Researcher: A glutamate sits among mostly nonpolar side chains at this site on a rhodanese domain-containing protein from unclassified Chloroflexota. We start with a 76-residue minibinder.

Target: MSEEPFIELEPEEAATMLDEGRLTVIDVRQPYEYTSGHIEDATLVPIEGLYSFARSLAEQNLAKDAPIMFVCAVGQRSAAAAEVAAIAGFTSVYNLAGGMSNWTYTGLPVVRGN

Starting binder: LEEKVKRFRELFYKYKELFKNASARAIKRAYKDLLRRGRKLLKEVQEAGREELAEEVKYLRIMMTELYLDFAEANN

Modelled complex:
């Protein structure tokens, strides 16, 4: 049976993992979305095409077993990013369920700017 | 393995045409089928050490993911 390529994380689960230092966060939105509010310490890697995104992700030099969570506004673009990460061989891949919309609704902290 | 990759390539282009005219349900089903086949095929070609084939399979999977993302964003 094939393993699921990535795991959907609810915001509270994601926040717990972040507090424990167990998660790298990649925000795949556009810069204006990121600067208007993002998860603290999230790295901005915008999707401008999934093939070029694969190269941008590789340039981050993350270990293939590093826990990585992808984030977008509502979880759709970041699910595609998570699939690309799985194709590239990453083995601990997560997607923030409901994206920044769900994160904010849950009441979790957001930072502004770069 | 070359023949399996050729059939996967043909399947991708068939589904690319399908995405133009099919219902959202048919598109989602086709996408899930392509994901499953692509994941299995990539594992097979990588285990066989077929690097050139693996790169093509990775490429096709990325392109299908992008095609589906474009569809999903246009419909929501």
């Amino acid at each position: 049976m094939s393993e699921e390529p990535f795991i959907e994380l609810e915001p509270e689960e994601a926040a717990t993992m972040l507090d424990e230092g167990r998660l790298t966060v990649i925000d795949v939105r556009q810069p204006y979305e990121y600067t208007s509010g993002h998860i603290e310490d999230a790295t901005l890697v915008p999707i401008e095409g999934l093939y070029s995104f694969a190269r941008s992700l590789a340039e981050q030099n993350l270990a293939k077993d590093a826990p990585i969570m992808f984030v977008c506004a509502v979880g759709q673009r970041s699910a595609a990013a998570a699939e690309v990460a799985a194709i590239a061989g990453f083995t601990s891949v997560y997607n923030l369920a409901g994206g920044m919309s769900n994160w904010t609704y849950t009441g979790l902290p957001v930072v502004r700017g770069n | 393995l070359e023949e399996k990759v050729k059939r996967f390539r043909e399947l991708f282009y068939k589904y690319k045409e399908l995405f133009k005219n099919a219902s959202a349900r048919a598109i989602k089903r086709a996408y899930k089928d392509l994901l499953r086949r692509g994941r299995k095929l990539l594992k097979e070609v990588q285990e066989a050490g077929r690097e050139e084939l693996a790169e093509e399979v990775k490429y096709l999977r990325i392109m299908m993911t992008e095609l589906y993302l474009d569809f999903a964003e246009a419909n929501n």

How do they meet?

Modeller: That glutamate is the target's E83, near its L50, Y51, A80 and I87. The binder's third helix lies across this patch, and its second helix reaches E83 and the target's N-terminal loop. All structures and outcomes here are computed, with no experiment behind them. Each trial edits the template, meaning the best binder so far.

Researcher: What happens to affinity with L to R at position 35, in the second helix?

Modeller: Predicted affinity rises. Leucine only rests against the target's E83, whereas arginine forms salt bridges with E83 and E4 and packs on P5. The binder's R39 gives up its contacts with P5 and E83, while its I62 gains the target's V84. A long, positive side chain seems to suit this acidic corner. This becomes the template.

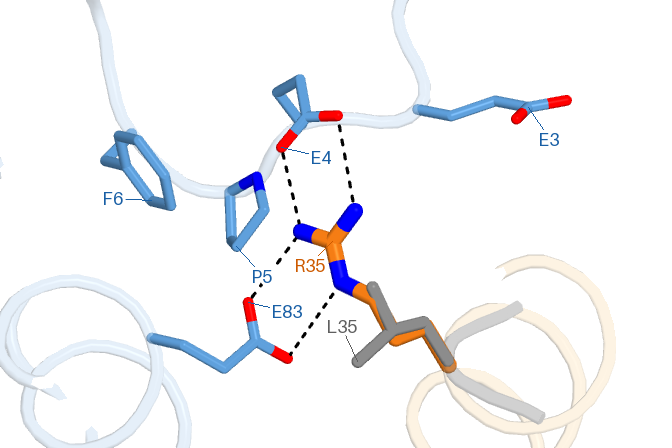
L to R at position 35, with the old side chain gray, the new one orange and target residues E3, E4, P5, F6 and E83 blue. Here and below, any dashes link polar atoms that lie close in one sampled model; the description keeps to bonds found in a majority of the models.

Researcher: Do A to I at position 72 and E to R at position 73, in the third helix, keep, gain or lose binding?

Modeller: They are likely to keep it. Isoleucine packs on the target's Q76, which alanine only grazes, while arginine replaces a salt bridge to the target's R77 with a like charge. These effects may cancel, or both may be small. The template stays.

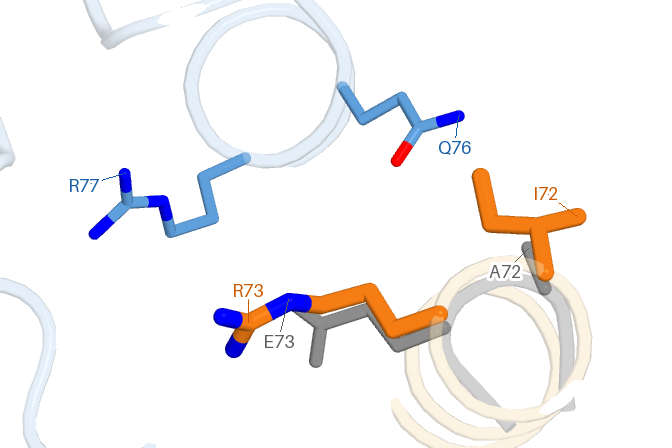
A to I at position 72 and E to R at position 73, beside target Q76 and R77.

Researcher: What is the expected outcome of K to L at position 58, in the third helix?

Modeller: Probably greatly diminished binding. Lysine lies against the target's I87, and leucine hardly reaches it. That small change does not explain so large a drop.

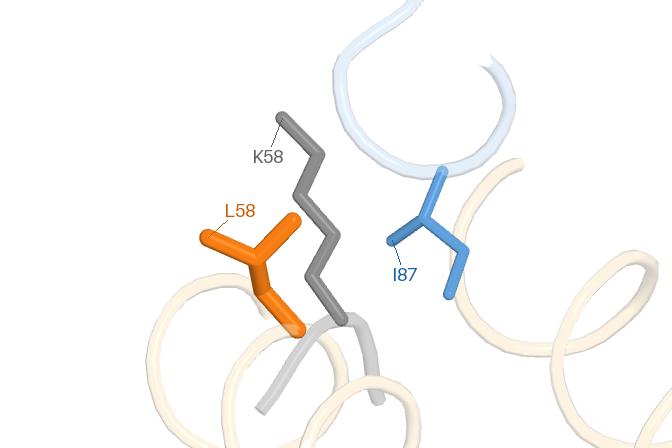
K to L at position 58, beside target I87.

Researcher: Is the binder less sticky with R to N at position 39, in the second helix, and E to W at position 73?

Modeller: Yes, far less sticky in the prediction. Position 39 loses its faint touch on the target's S2 and E3, and tryptophan only brushes R77, without the salt bridge. The binder's T65 also leaves the target's E83, though its Y31 gains a hydrogen bond there. Neither edit can be blamed individually.

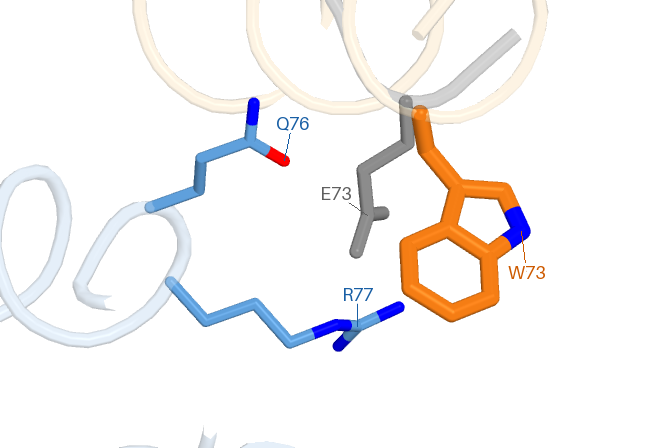
E to W at position 73, beside target Q76 and R77.

Researcher: Does it bind better with K to D at position 58 and E to G at position 66, both in the third helix?

Modeller: No, it is predicted to bind far worse, with no reliable docked arrangement. In the template, K58 packs on the target's I87, and E66 both packs on the target's L50 and hydrogen-bonds to its backbone. Aspartate is shorter than lysine, and glycine lacks a side chain and favors helices poorly, so either could contribute.

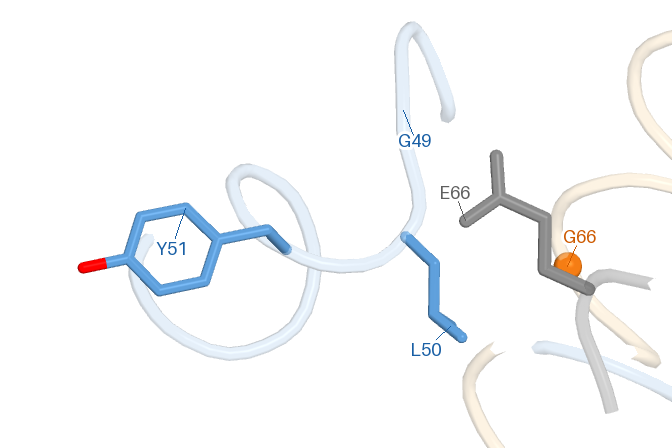
E to G at position 66, beside target G49, L50 and Y51.

Researcher: How does affinity respond to E to Q at position 73?

Modeller: Computed affinity holds steady. Glutamine loses the salt bridge and only skims the target's Q76 and R77, which suggests that this bridge matters little. The template keeps E73.

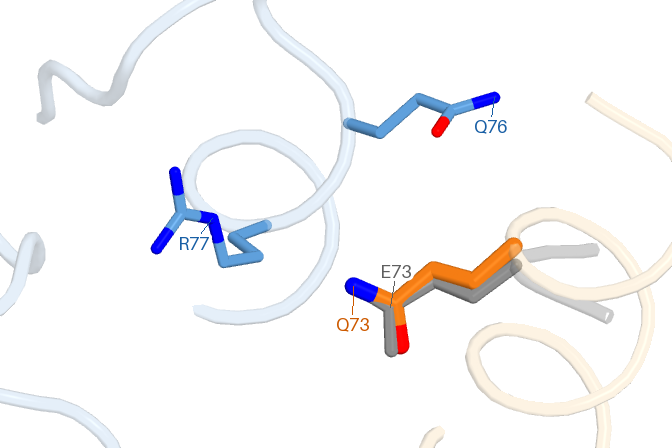
E to Q at position 73, beside target Q76 and R77.

Researcher: Is E to D at position 66 expected to keep, gain or lose binding?

Modeller: It is likely to lose binding. Aspartate still packs on the target's L50, but the backbone hydrogen bond disappears. The charge is unchanged, so the shorter reach is the probable cause. A new hydrogen bond from the binder's R39 to the target's E3 backbone does not compensate.

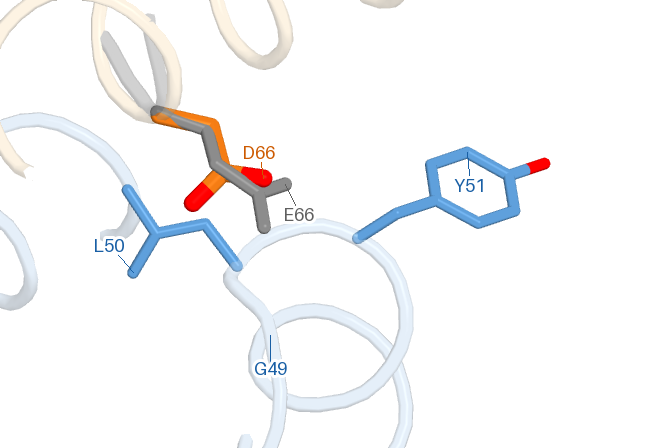
E to D at position 66, beside target G49, L50 and Y51.

Researcher: What should we expect from R to I at position 61, in the third helix?

Modeller: Probably diminished binding. Isoleucine keeps arginine's packing on the target's I87 but cannot form its salt bridge to E83. The neighboring binder residue I62 also loses the target's V84 and I87. This position seems to benefit from a polar group that reaches E83.

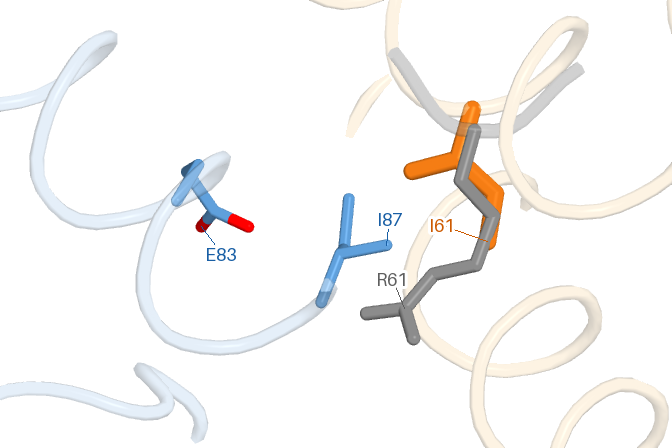
R to I at position 61, beside target E83 and I87.

Researcher: Does E to Y at position 66 make it less sticky?

Modeller: Yes, much less sticky by prediction. No dependable placement emerges, so new contacts cannot be read. A bulky ring may not fit where glutamate meets the target's L50 backbone.

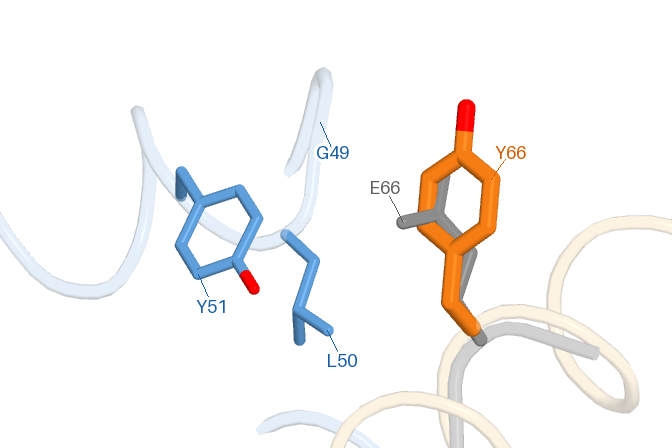
E to Y at position 66, beside target G49, L50 and Y51.

Researcher: Does it bind better with R to F at position 61 and E to K at position 66?

Modeller: No, modelled binding is far worse, and the binder's placement is uncertain. Phenylalanine cannot pair with the target's E83 as arginine does, and lysine cannot accept a hydrogen bond from the L50 backbone. Their shares of the loss are unknown.

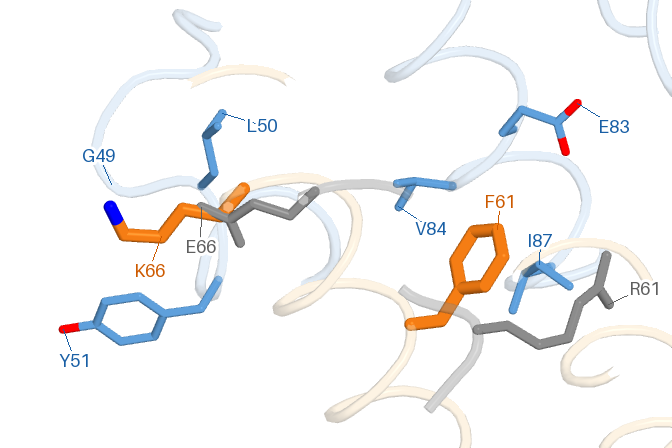
R to F at position 61 and E to K at position 66, near target L50, Y51, E83 and I87.

Researcher: What happens to affinity with Y to F at position 31, in the second helix, and I to V at position 62, in the third?

Modeller: Predicted affinity falls. Position 31 loses its hydroxyl and its light touch on the target's E83. Valine keeps isoleucine's contacts with the target's L50, V84 and I87 but misses Y51. A less well filled nonpolar patch is a plausible cause, though neither edit is isolated.

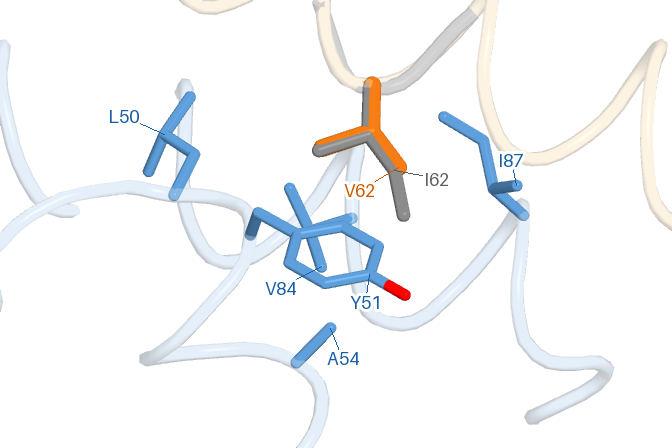
I to V at position 62, among target L50, Y51, A54, V84 and I87.

Researcher: Do Y to H at position 31 and R to M at position 39 keep, gain or lose binding?

Modeller: They are likely to keep it. Histidine grazes the target's E83 as tyrosine does, and methionine gives up only faint contacts with S2 and E3. Both positions appear peripheral in this template, which stays unchanged.

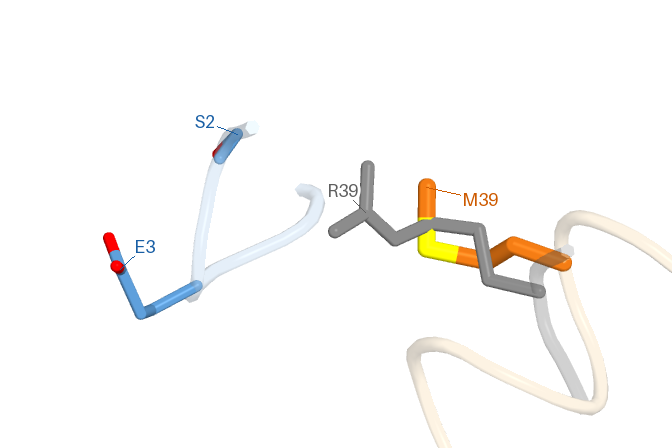
R to M at position 39, near target S2 and E3.

Researcher: What is the expected outcome of L to Q at position 69, in the third helix?

Modeller: Probably much weaker binding. Leucine nestles against the target's Q76, R77 and A80, while glutamine retains only A80. The nonpolar stems of Q76 and R77 seem to prefer a hydrophobic partner.

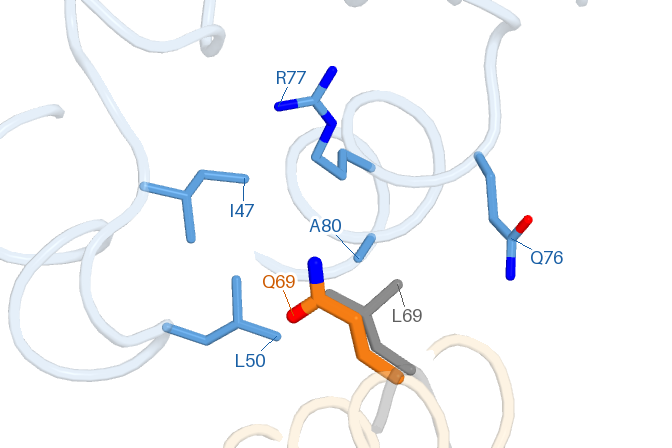
L to Q at position 69, near target L50, Q76, R77 and A80.

Researcher: Is it less sticky with L to F at that same position 69?

Modeller: Yes, it is predicted to be less sticky, though the drop is smaller than with glutamine. The ring keeps the target's Q76 and A80 and adds A79, but loses R77. Shape apparently matters alongside hydrophobicity.

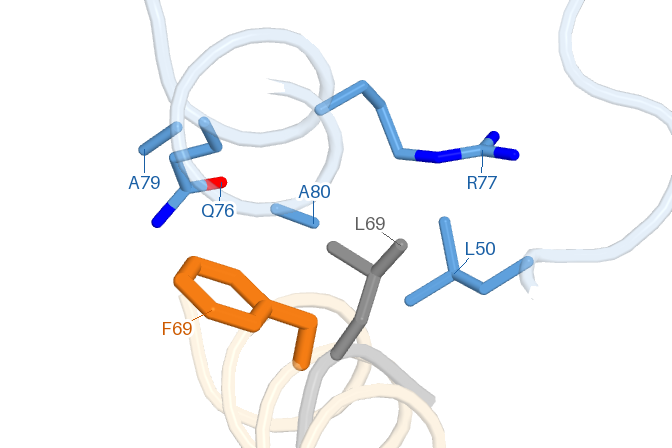
L to F at position 69, near target Q76, R77, A79 and A80.

Researcher: Does it bind better with R to W at position 61 and A to L at position 72?

Modeller: Yes, predicted binding is better. Tryptophan trades the salt bridge for a hydrogen bond to the target's E83 and packs on both E83 and I87. Its ring offers a broad surface plus a hydrogen-bond donor, which isoleucine and phenylalanine lack. Leucine firms up the contact with the target's Q76. The binder's Y31 now hydrogen-bonds to E83, its R39 regains P5, and its R35 packs on E4 instead of forming a salt bridge. The credit cannot be divided, and both edits enter the template.

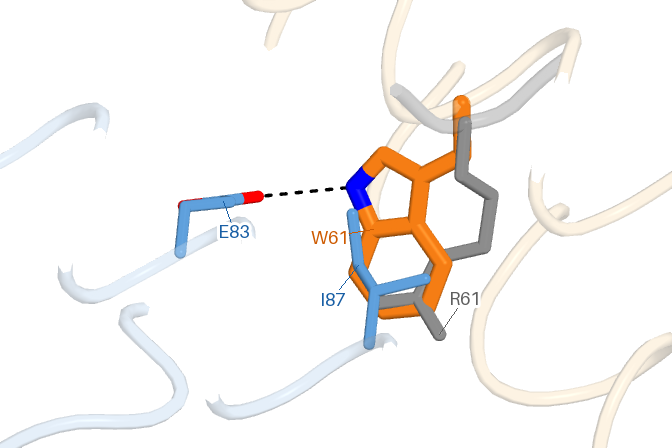
R to W at position 61, beside target E83 and I87.

Researcher: What happens to affinity with R to L at position 35 and A to D at position 48, both in the second helix?

Modeller: Computed affinity falls sharply. Leucine still touches the target's E83 but loses the salt bridge and the packing on E4 and P5. Contacts from the binder's Y31, R39 and I62 go too. Position 48 has no lasting target contact either way. The first trial points toward the lost arginine, although aspartate could also disturb the binder's helix.

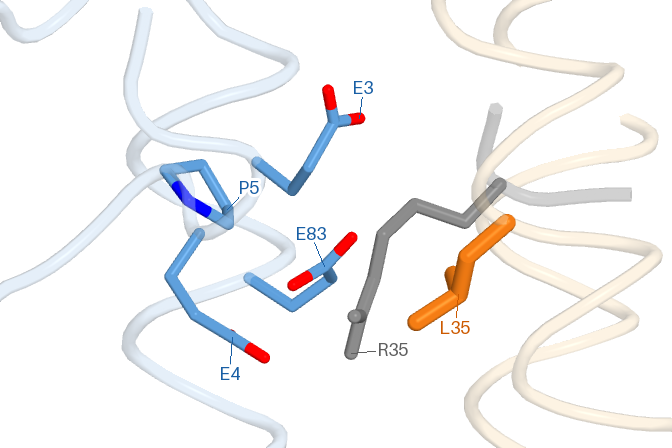
R to L at position 35, near target E3, E4, P5 and E83.

Researcher: Does R to K at position 25, in the second helix, keep, gain or lose binding?

Modeller: It is likely to keep it. The charge is conserved, and neither side chain stays in contact with the target. The template keeps R25.

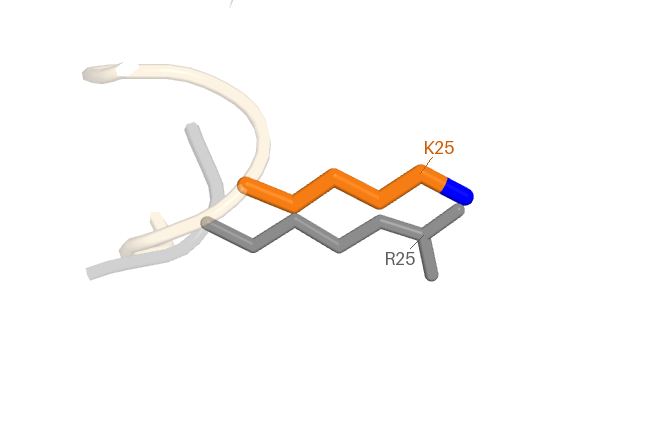
R to K at position 25, with no target residue close enough to draw.

Researcher: What is the expected outcome of K to F at position 32, in the second helix, and E to V at position 66?

Modeller: Probably far weaker binding, with no trustworthy pose. Phenylalanine cannot make lysine's salt bridge to the target's E3, and valine cannot make glutamate's hydrogen bond to the L50 backbone. Earlier results make position 66 a suspect, without clearing position 32.

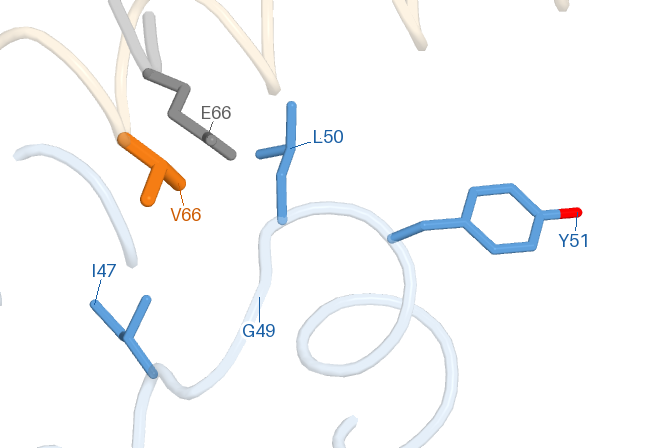
E to V at position 66, near target I47, G49, L50 and Y51.

Researcher: Which design is best overall, and what does this target want?

Modeller: The best carries L to R at position 35, R to W at position 61 and A to L at position 72. Its interface is confidently modelled, and it is predicted to bind far better than the start.

Final binder: LEEKVKRFRELFYKYKELFKNASARAIKRAYKDLRRRGRKLLKEVQEAGREELAEEVKYLWIMMTELYLDFLEANN

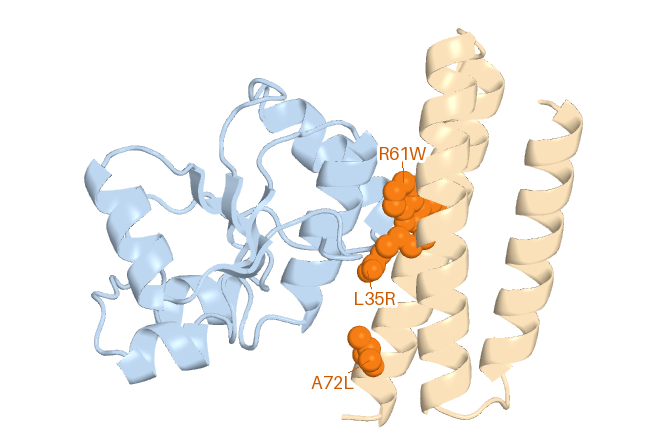
The final complex, with the target pale blue, the binder pale orange and side chains that differ from the start as orange spheres.

The predictions favor surrounding the target's E83 with hydrogen-bond donors that also pack well: arginine at binder position 35 and tryptophan at 61, the latter in company with leucine at 72. They favor glutamate at 66 to reach the target's L50 backbone, leucine at 69 against Q76, R77 and A80, and lysine at 58 beside I87. Binder residues Y59, I62 and T65 cover the nonpolar patch, with isoleucine at 62 the safer choice. Position 25 tolerates lysine and position 73 glutamine. The changes to avoid are shortening or replacing E66, putting a polar or bulkier residue at 69, swapping out K58, and leaving 35 or 61 without a group that can bond to E83.